Researcher: The target is bacterial large ribosomal subunit protein uL13: MMKTLFAKKTDVVKKWHLIDADGMIVGRLATKVADILRGKNKPIFTPHVDTGDFVVIVNAGKVRFTGNKLEKKAYYHHSGYPGGIKKETAKDLMKSSPETIIMSAVRGMLPKNKLGREQFKKLKVYRGAEHPHNAQSPETLNLNQNKES

The starting design is an 81-residue minibinder: GEFEEMEEYLLTMLAMIIRLDRSGVDEDIIDELYAEFWRIFLDFEELAEESGDDEDAEEVMEEIRREAERLAEILEELLSQ

Predicted structure:
Amino acid sequence: MMKTLFAKKTDVVKKWHLIDADGMIVGRLATKVADILRGKNKPIFTPHVDTGDFVVIVNAGKVRFTGNKLEKKAYYHHSGYPGGIKKETAKDLMKSSPETIIMSAVRGMLPKNKLGREQFKKLKVYRGAEHPHNAQSPETLNLNQNKES
Amino acid sequence: GEFEEMEEYLLTMLAMIIRLDRSGVDEDIIDELYAEFWRIFLDFEELAEESGDDEDAEEVMEEIRREAERLAEILEELLSQ
Repeated sequence: MMKTLFAKKTDVVKKWHLIDADGMIVGRLATKVADILRGKNKPIFTPHVDTGDFVVIVNAGKVRFTGNKLEKKAYYHHSGYPGGIKKETAKDLMKSSPETIIMSAVRGMLPKNKLGREQFKKLKVYRGAEHPHNAQSPETLNLNQNKES
Repeated sequence: GEFEEMEEYLLTMLAMIIRLDRSGVDEDIIDELYAEFWRIFLDFEELAEESGDDEDAEEVMEEIRREAERLAEILEELLSQ
């Protein structure tokens, strides 16, 4: 049995992480999630082997597109739209498919190859607080207030 | 304001990419579109968090606008096929 060239799939222990998206900014959330799915935080990885962990995201319906600082700037309104095309579909997307938005962001940050698509399959996103993965005992991970108090 | 207009523009572009994705456009193309879009969005979001009194902010916003417009042209061309 050859073991010297690369780690086998059966040698990789994959953890499950639970992340609450409530109040998180999509782009920043997705960057950190992609790192976990890729296994960037692990000491040993092989380019052809998926070493990353599983990620379960809940409360996707409460995710934010932009940060608090931008939201306050947007409070200063004036109707300066030059062309009147498109907008209603865009706002409907945030309300109807927050899961799709999160998934598109993570997908955009993973490798554009077969391995990246395999890593993407380990992401599970749910609009509400419930998820069906209790058997995997996902461990809660706090991304934004993790430290530096 | 200017940031609200850009946010709306970016969200509209994302909806276009999702529509292309669902219509069966080549997977490699879709991956590049998502990657380019989210790179532009992250630059925009970073500008919004840092801006206020920075002289570079207007130049950075114009660069983001140019890149967003370039991506929008690609999306419109793909949607017209």

How does it sit?

Modeller: All structures and binding outcomes here are computed predictions, not measurements. Two binder helices lie against the target. Binder L11, L14, W38 and F41 cover a largely nonpolar patch around target F65 and I101. On either side, acidic binder residues meet target R107 and R117, or target R28.

Researcher: The first round mutates the binder with G1S, F3E and F37L. None of the old residues has a steady target contact. What happens?

Modeller: A predicted loss. The replacements make no steady contact either, but the pose shifts and binder W38 loses its hydrogen bond to the target's S104 backbone. No single mutation can be blamed.

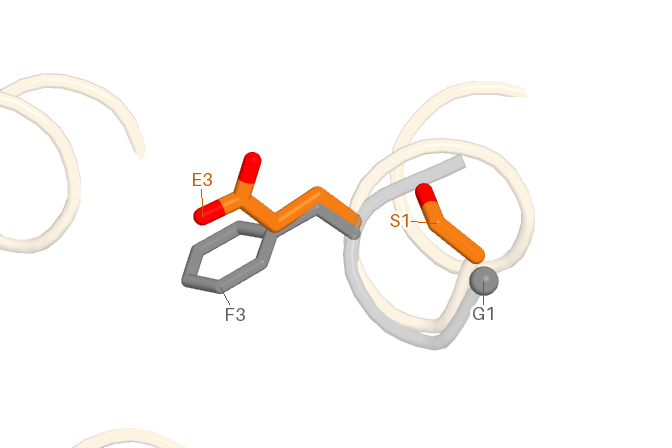
F3E and G1S, with the old binder laid onto the new pose; in close-ups, old side chains are gray, new ones orange and any target residues blue. These views use one predicted model apiece and draw its polar contacts as dashes; the text counts only contacts that most of the models share.

Researcher: What about L11W? The leucine rests against target F65, A90 and M94.

Modeller: The modelled interaction gets much weaker, and no reliable pose emerges. Tryptophan is probably too bulky for this space.

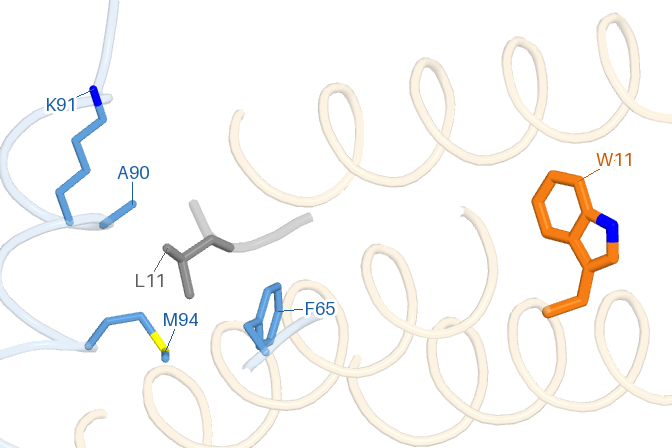
L11W laid onto the earlier pose, beside target F65, A90 and M94.

Researcher: And G1V, D21Y and W38E? G1 has no steady partner, D21 forms a salt bridge with target R107, and W38 nestles among target V26, F65, I101, S104 and A105.

Modeller: A large predicted loss, leaving the pose uncertain. Swapping the central aromatic ring for a charge is the likeliest cause, though that mutation isn't isolated.

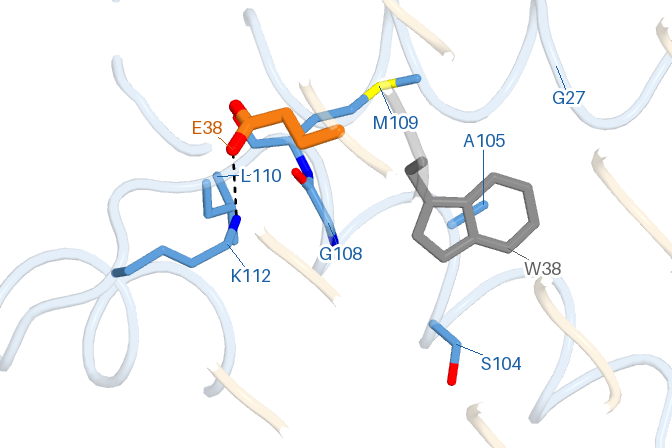
W38E with target G27, S104, A105 and M109.

Researcher: E49D shortens a side chain that forms a salt bridge with target R28. Does that matter?

Modeller: The prediction is about level. Aspartate keeps that bridge and adds a salt bridge and backbone hydrogen bond with target K69, without evident benefit. E49 stays.

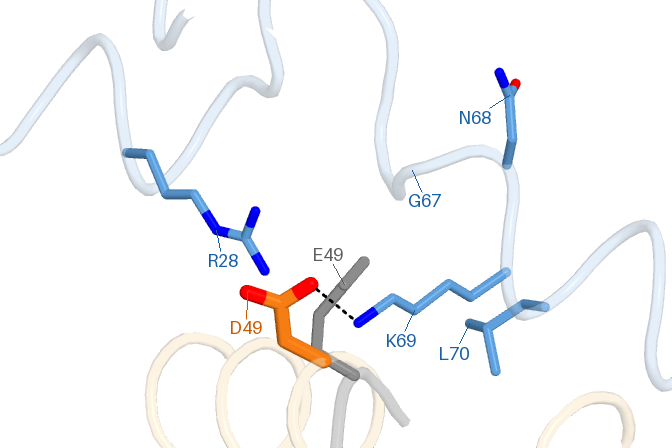
E49D with target R28 and K69.

Researcher: Next come I30L, E45R and E49M. I30 grazes target R107, both glutamates pair with target R28, and E45 also touches target I25.

Modeller: The modelled interaction becomes far weaker, with no dependable pose. Removing both acids and putting a positive charge near target R28 plausibly turns attraction into repulsion.

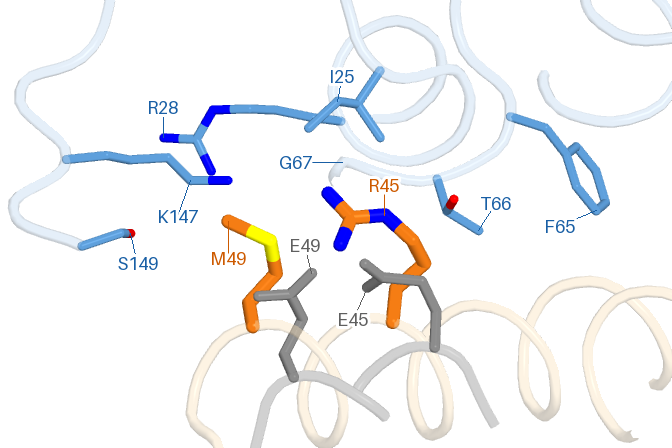
E45R and E49M with target I25, R28 and F65.

Researcher: What of A35H, where alanine only brushes target G108 and K112?

Modeller: Essentially no predicted change. Histidine hydrogen-bonds to the target's G108 backbone and leans on K112, so there seems to be room, but alanine stays.

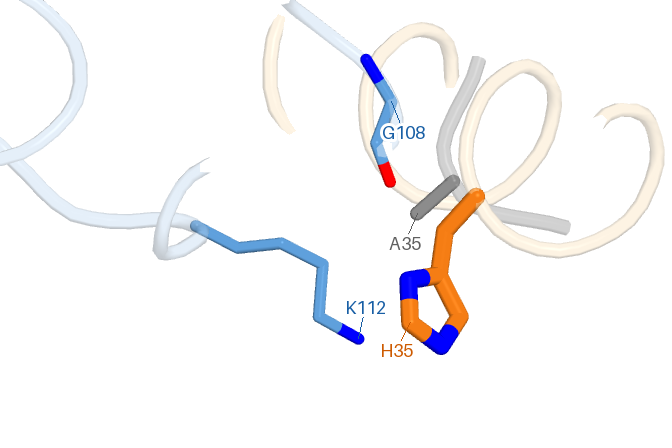
A35H with target G108 and K112.

Researcher: L42D replaces a leucine lying against target G27 and M109. The result?

Modeller: A large predicted loss, without a trustworthy pose. Aspartate probably gives up nonpolar packing and pays to shed its water.

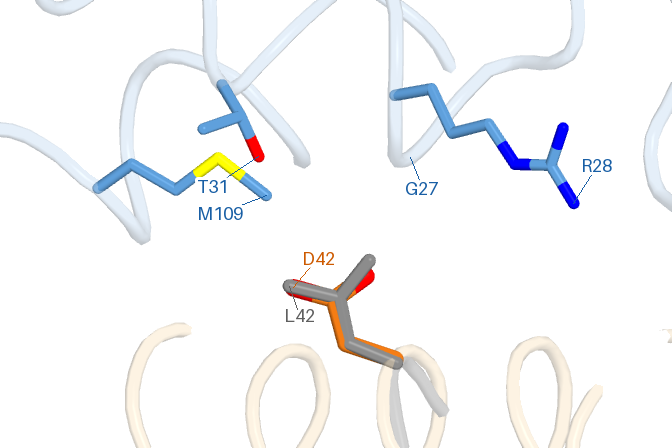
L42D laid onto the earlier pose, near target G27 and M109.

Researcher: And E45M alone, at the glutamate touching target I25 and R28?

Modeller: The modelled interaction gets weaker. Methionine keeps the contact with target I25 but loses the salt bridge, suggesting that the charge matters here.

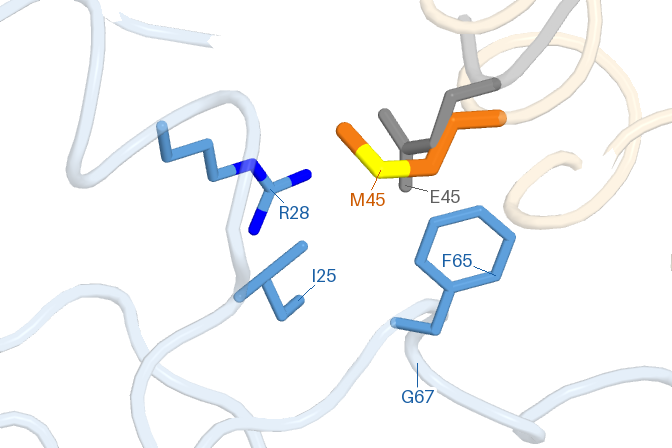
E45M with target I25 and R28.

Researcher: How about E5Q, E27D and Y34Q? E5 touches target Y81, E27 pairs with target R117, and Y34 lies on target S104 and R107.

Modeller: The prediction hardly moves. Binder Q5 grazes target H78, D27 has no steady partner, and Q34 hydrogen-bonds to target S104. Binder D21 also loses its salt bridge, so some charge pairs on this side look dispensable.

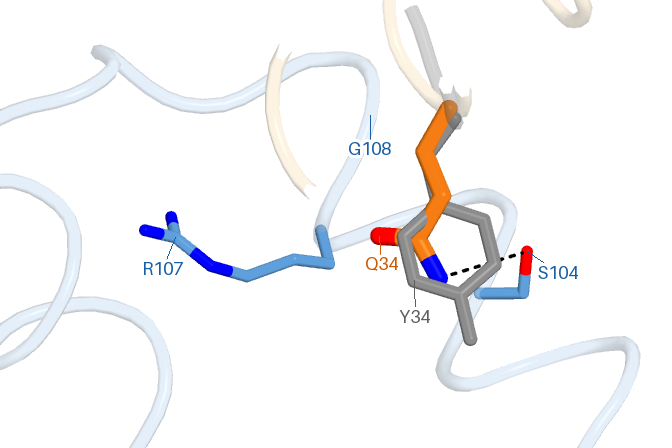
Y34Q with target S104, R107 and G108.

Researcher: Then F3K, E5W and E49Q? F3 has no steady contact, while E5 meets target Y81 and E49 target R28.

Modeller: Neither a predicted gain nor a loss. Binder K3 stays free, W5 brushes target Y76, and Q49 just reaches target R28. The salt bridge from position 49 appears optional in this combination. The starting design remains the running best.

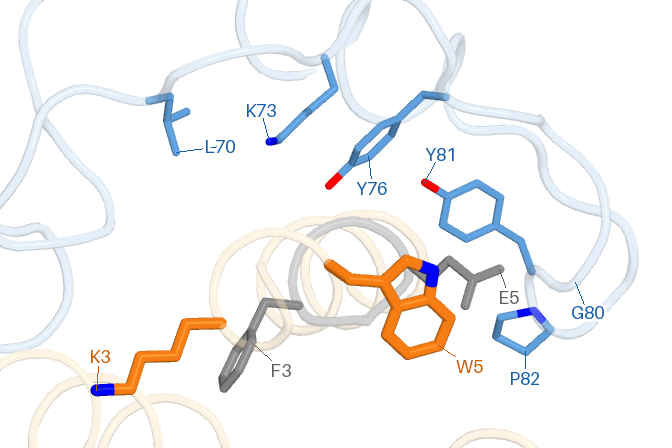
E5W and F3K with target K73, Y76 and Y81.

Researcher: F3L changes that same unengaged phenylalanine alone. What follows?

Modeller: A predicted gain, making this the running best. Leucine has no steady target contact either, so the contacts don't explain it.

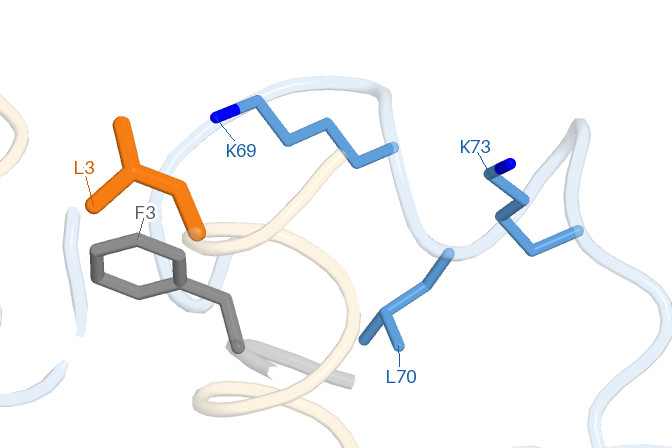
F3L with target K69, L70 and K73.

Researcher: On that design come E27Q, I30M and F41V. E27 pairs with target R117, I30 grazes target R107, and F41 rests on target F65.

Modeller: The modelled interaction gets stronger, and all three carry forward. Binder Q27 hydrogen-bonds to target R107, while M30 and V41 keep their predecessors' contacts. The pose shifts, adding packing from binder E7, L10 and L11 onto target T66, F65 and M94, respectively. That reseating may be the benefit, but no mutation can be singled out.

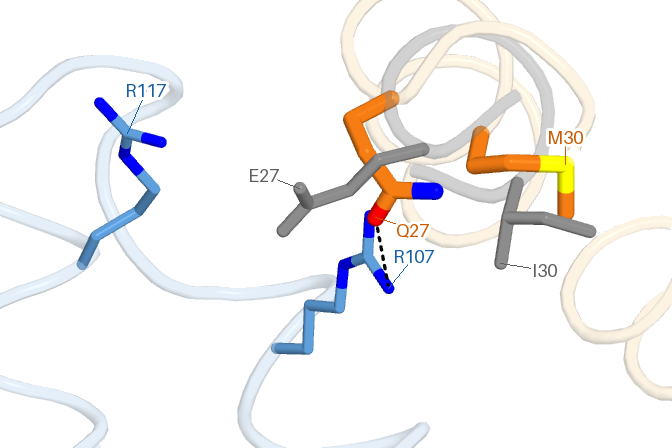
E27Q and I30M with target R107 and R117.

Researcher: What about R19H, A48V and G52I? A48 now brushes target N68, and the others have no steady partner.

Modeller: The prediction is much the same, so none is kept. Binder V48 settles against target L70 and E49 gains packing on target R28, apparently adding little. Binder H19 and I52 remain free.

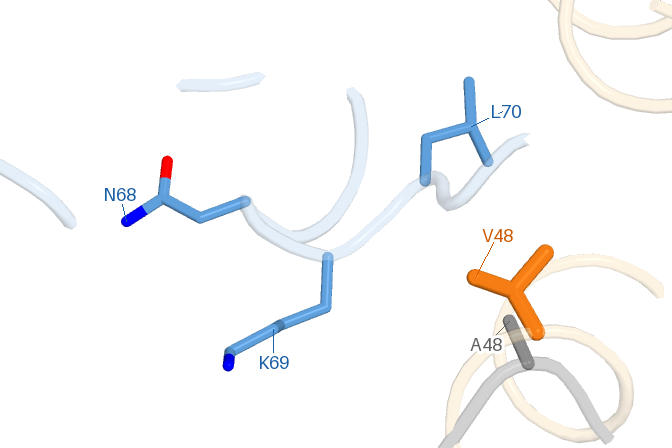
A48V with target N68, K69 and L70.

Researcher: And G1E, R22Y and Q27S? G1 grazes target A74, R22 grazes target T100, and Q27 hydrogen-bonds to target R107.

Modeller: This round brings a large predicted loss. Binder E1 has no steady contact, Y22 still grazes target T100, and S27 lacks the hydrogen bond. Binder E45 gains packing on target T66 but loses hydrogen bonds to the target backbone at G27 and R28. These lost bonds may contribute, though the mutations' effects can't be separated.

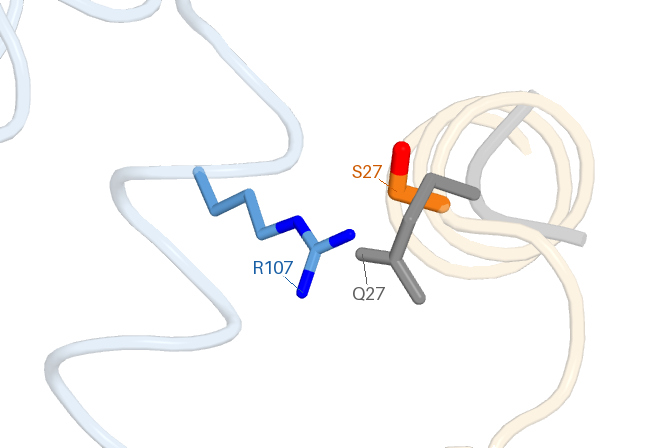
Q27S with target R107.

Researcher: Next are L11M, A15M and D31Q. L11 sits against target F65, A90 and M94, and A15 against target T89. D31 pairs with target R107 and touches target K112.

Modeller: The modelled interaction is far weaker, and the binder can't be placed reliably. Crowding by the methionines, loss of the salt bridge, or both could be responsible.

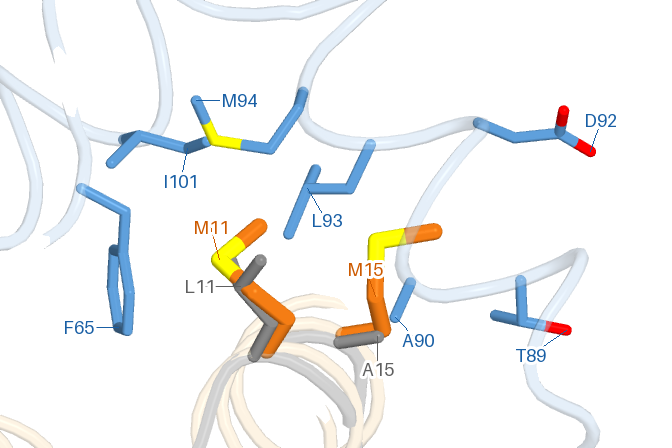
L11M and A15M laid onto the earlier pose, with target F65, T89, A90 and M94.

Researcher: E36R reverses the charge of a residue with no steady target contact. How does it fare?

Modeller: It gives a predicted gain and joins the running best. Arginine has no steady partner either. Elsewhere, binder E2 and E4 form backbone hydrogen bonds with target H77 and Y75, and binder L3 meets target Y76, while binder V41, F44 and E45 lose some packing. The strand pairing may explain the gain, though how R36 encourages it is unclear.

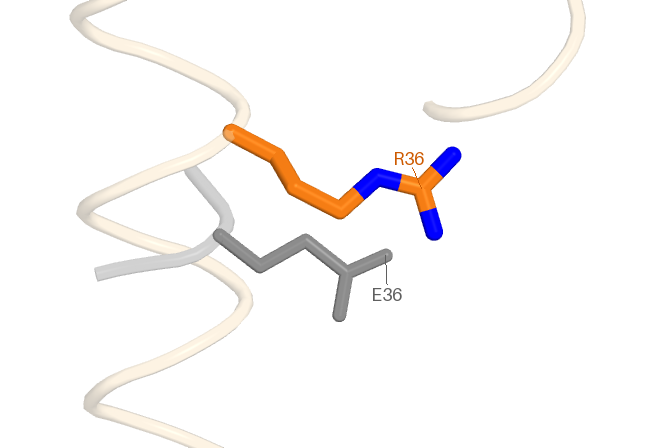
E36R, with no target residue near enough to draw.

Researcher: And E49R, at the glutamate paired with target R28?

Modeller: The modelled interaction gets weaker. Arginine still touches target R28, bringing like charges together. The pose shifts, and the new strand hydrogen bonds disappear despite some added contacts elsewhere. Since aspartate and glutamine are tolerated here in earlier rounds, repulsion is a likelier cause than the missing bridge.

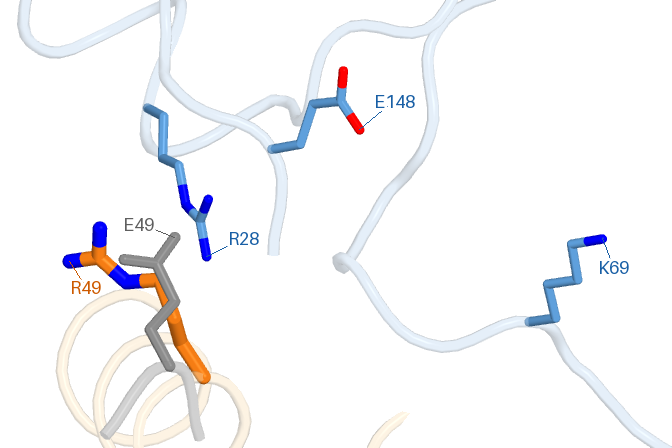
E49R with target R28, K69 and E148.

Researcher: F37Y adds a hydroxyl to a ring that now lies against target F65. Any effect?

Modeller: Little changes in the prediction, so F37 stays. Tyrosine only skims target F65, and binder Y9 loses a hydrogen bond to target Y75, suggesting neither contact is decisive.

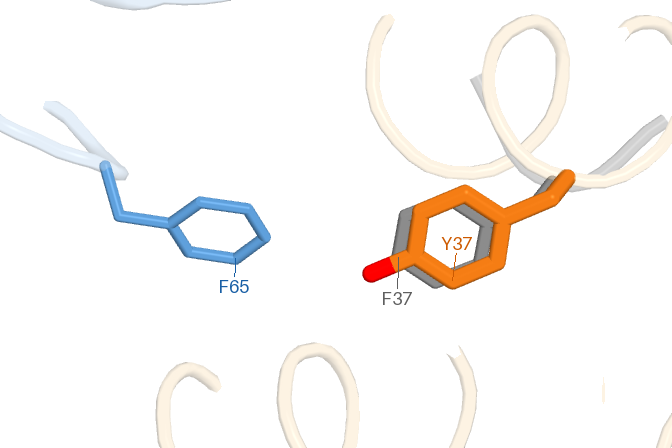
F37Y with target F65.

Researcher: Which design is best overall?

Modeller: The one carrying F3L, E27Q, I30M, E36R and F41V, a large predicted gain over the start with a confidently modelled interface: GELEEMEEYLLTMLAMIIRLDRSGVDQDIMDELYARFWRIVLDFEELAEESGDDEDAEEVMEEIRREAERLAEILEELLSQ

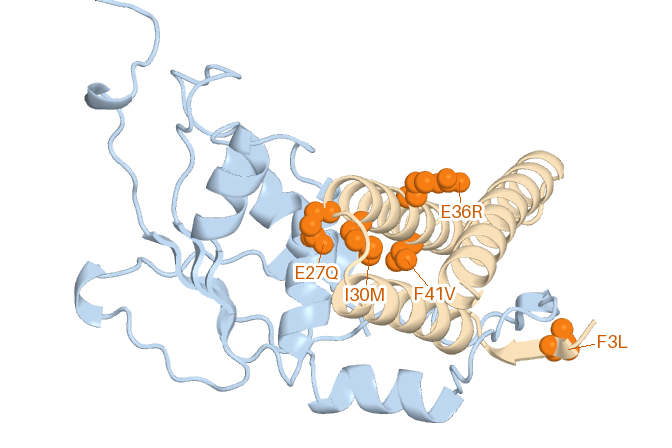
The final complex, with the target pale blue, the binder pale orange and side chains that differ from the start as orange spheres.

Researcher: So what does this target want from a binder?

Modeller: The predictions favor a closely fitted nonpolar centre: leucine at binder 11 against target F65, A90 and M94, leucine at 42 against target G27 and M109, and probably tryptophan at 38, which both packs and hydrogen-bonds to target S104.

Around it, they favor an acid at binder 45 facing target R28. Binder Q27 and D31 seem suited to target R107, though that evidence comes from combined mutations. The best model also pairs the binder's opening strand with target Y75 to H77, and gains from leucine at binder 3 and arginine at 36 suggest that positions without steady contacts deserve attention.

The predictions argue against a bulky ring at binder 11, an acid at 42 and probably 38, and positive charge beside target R28.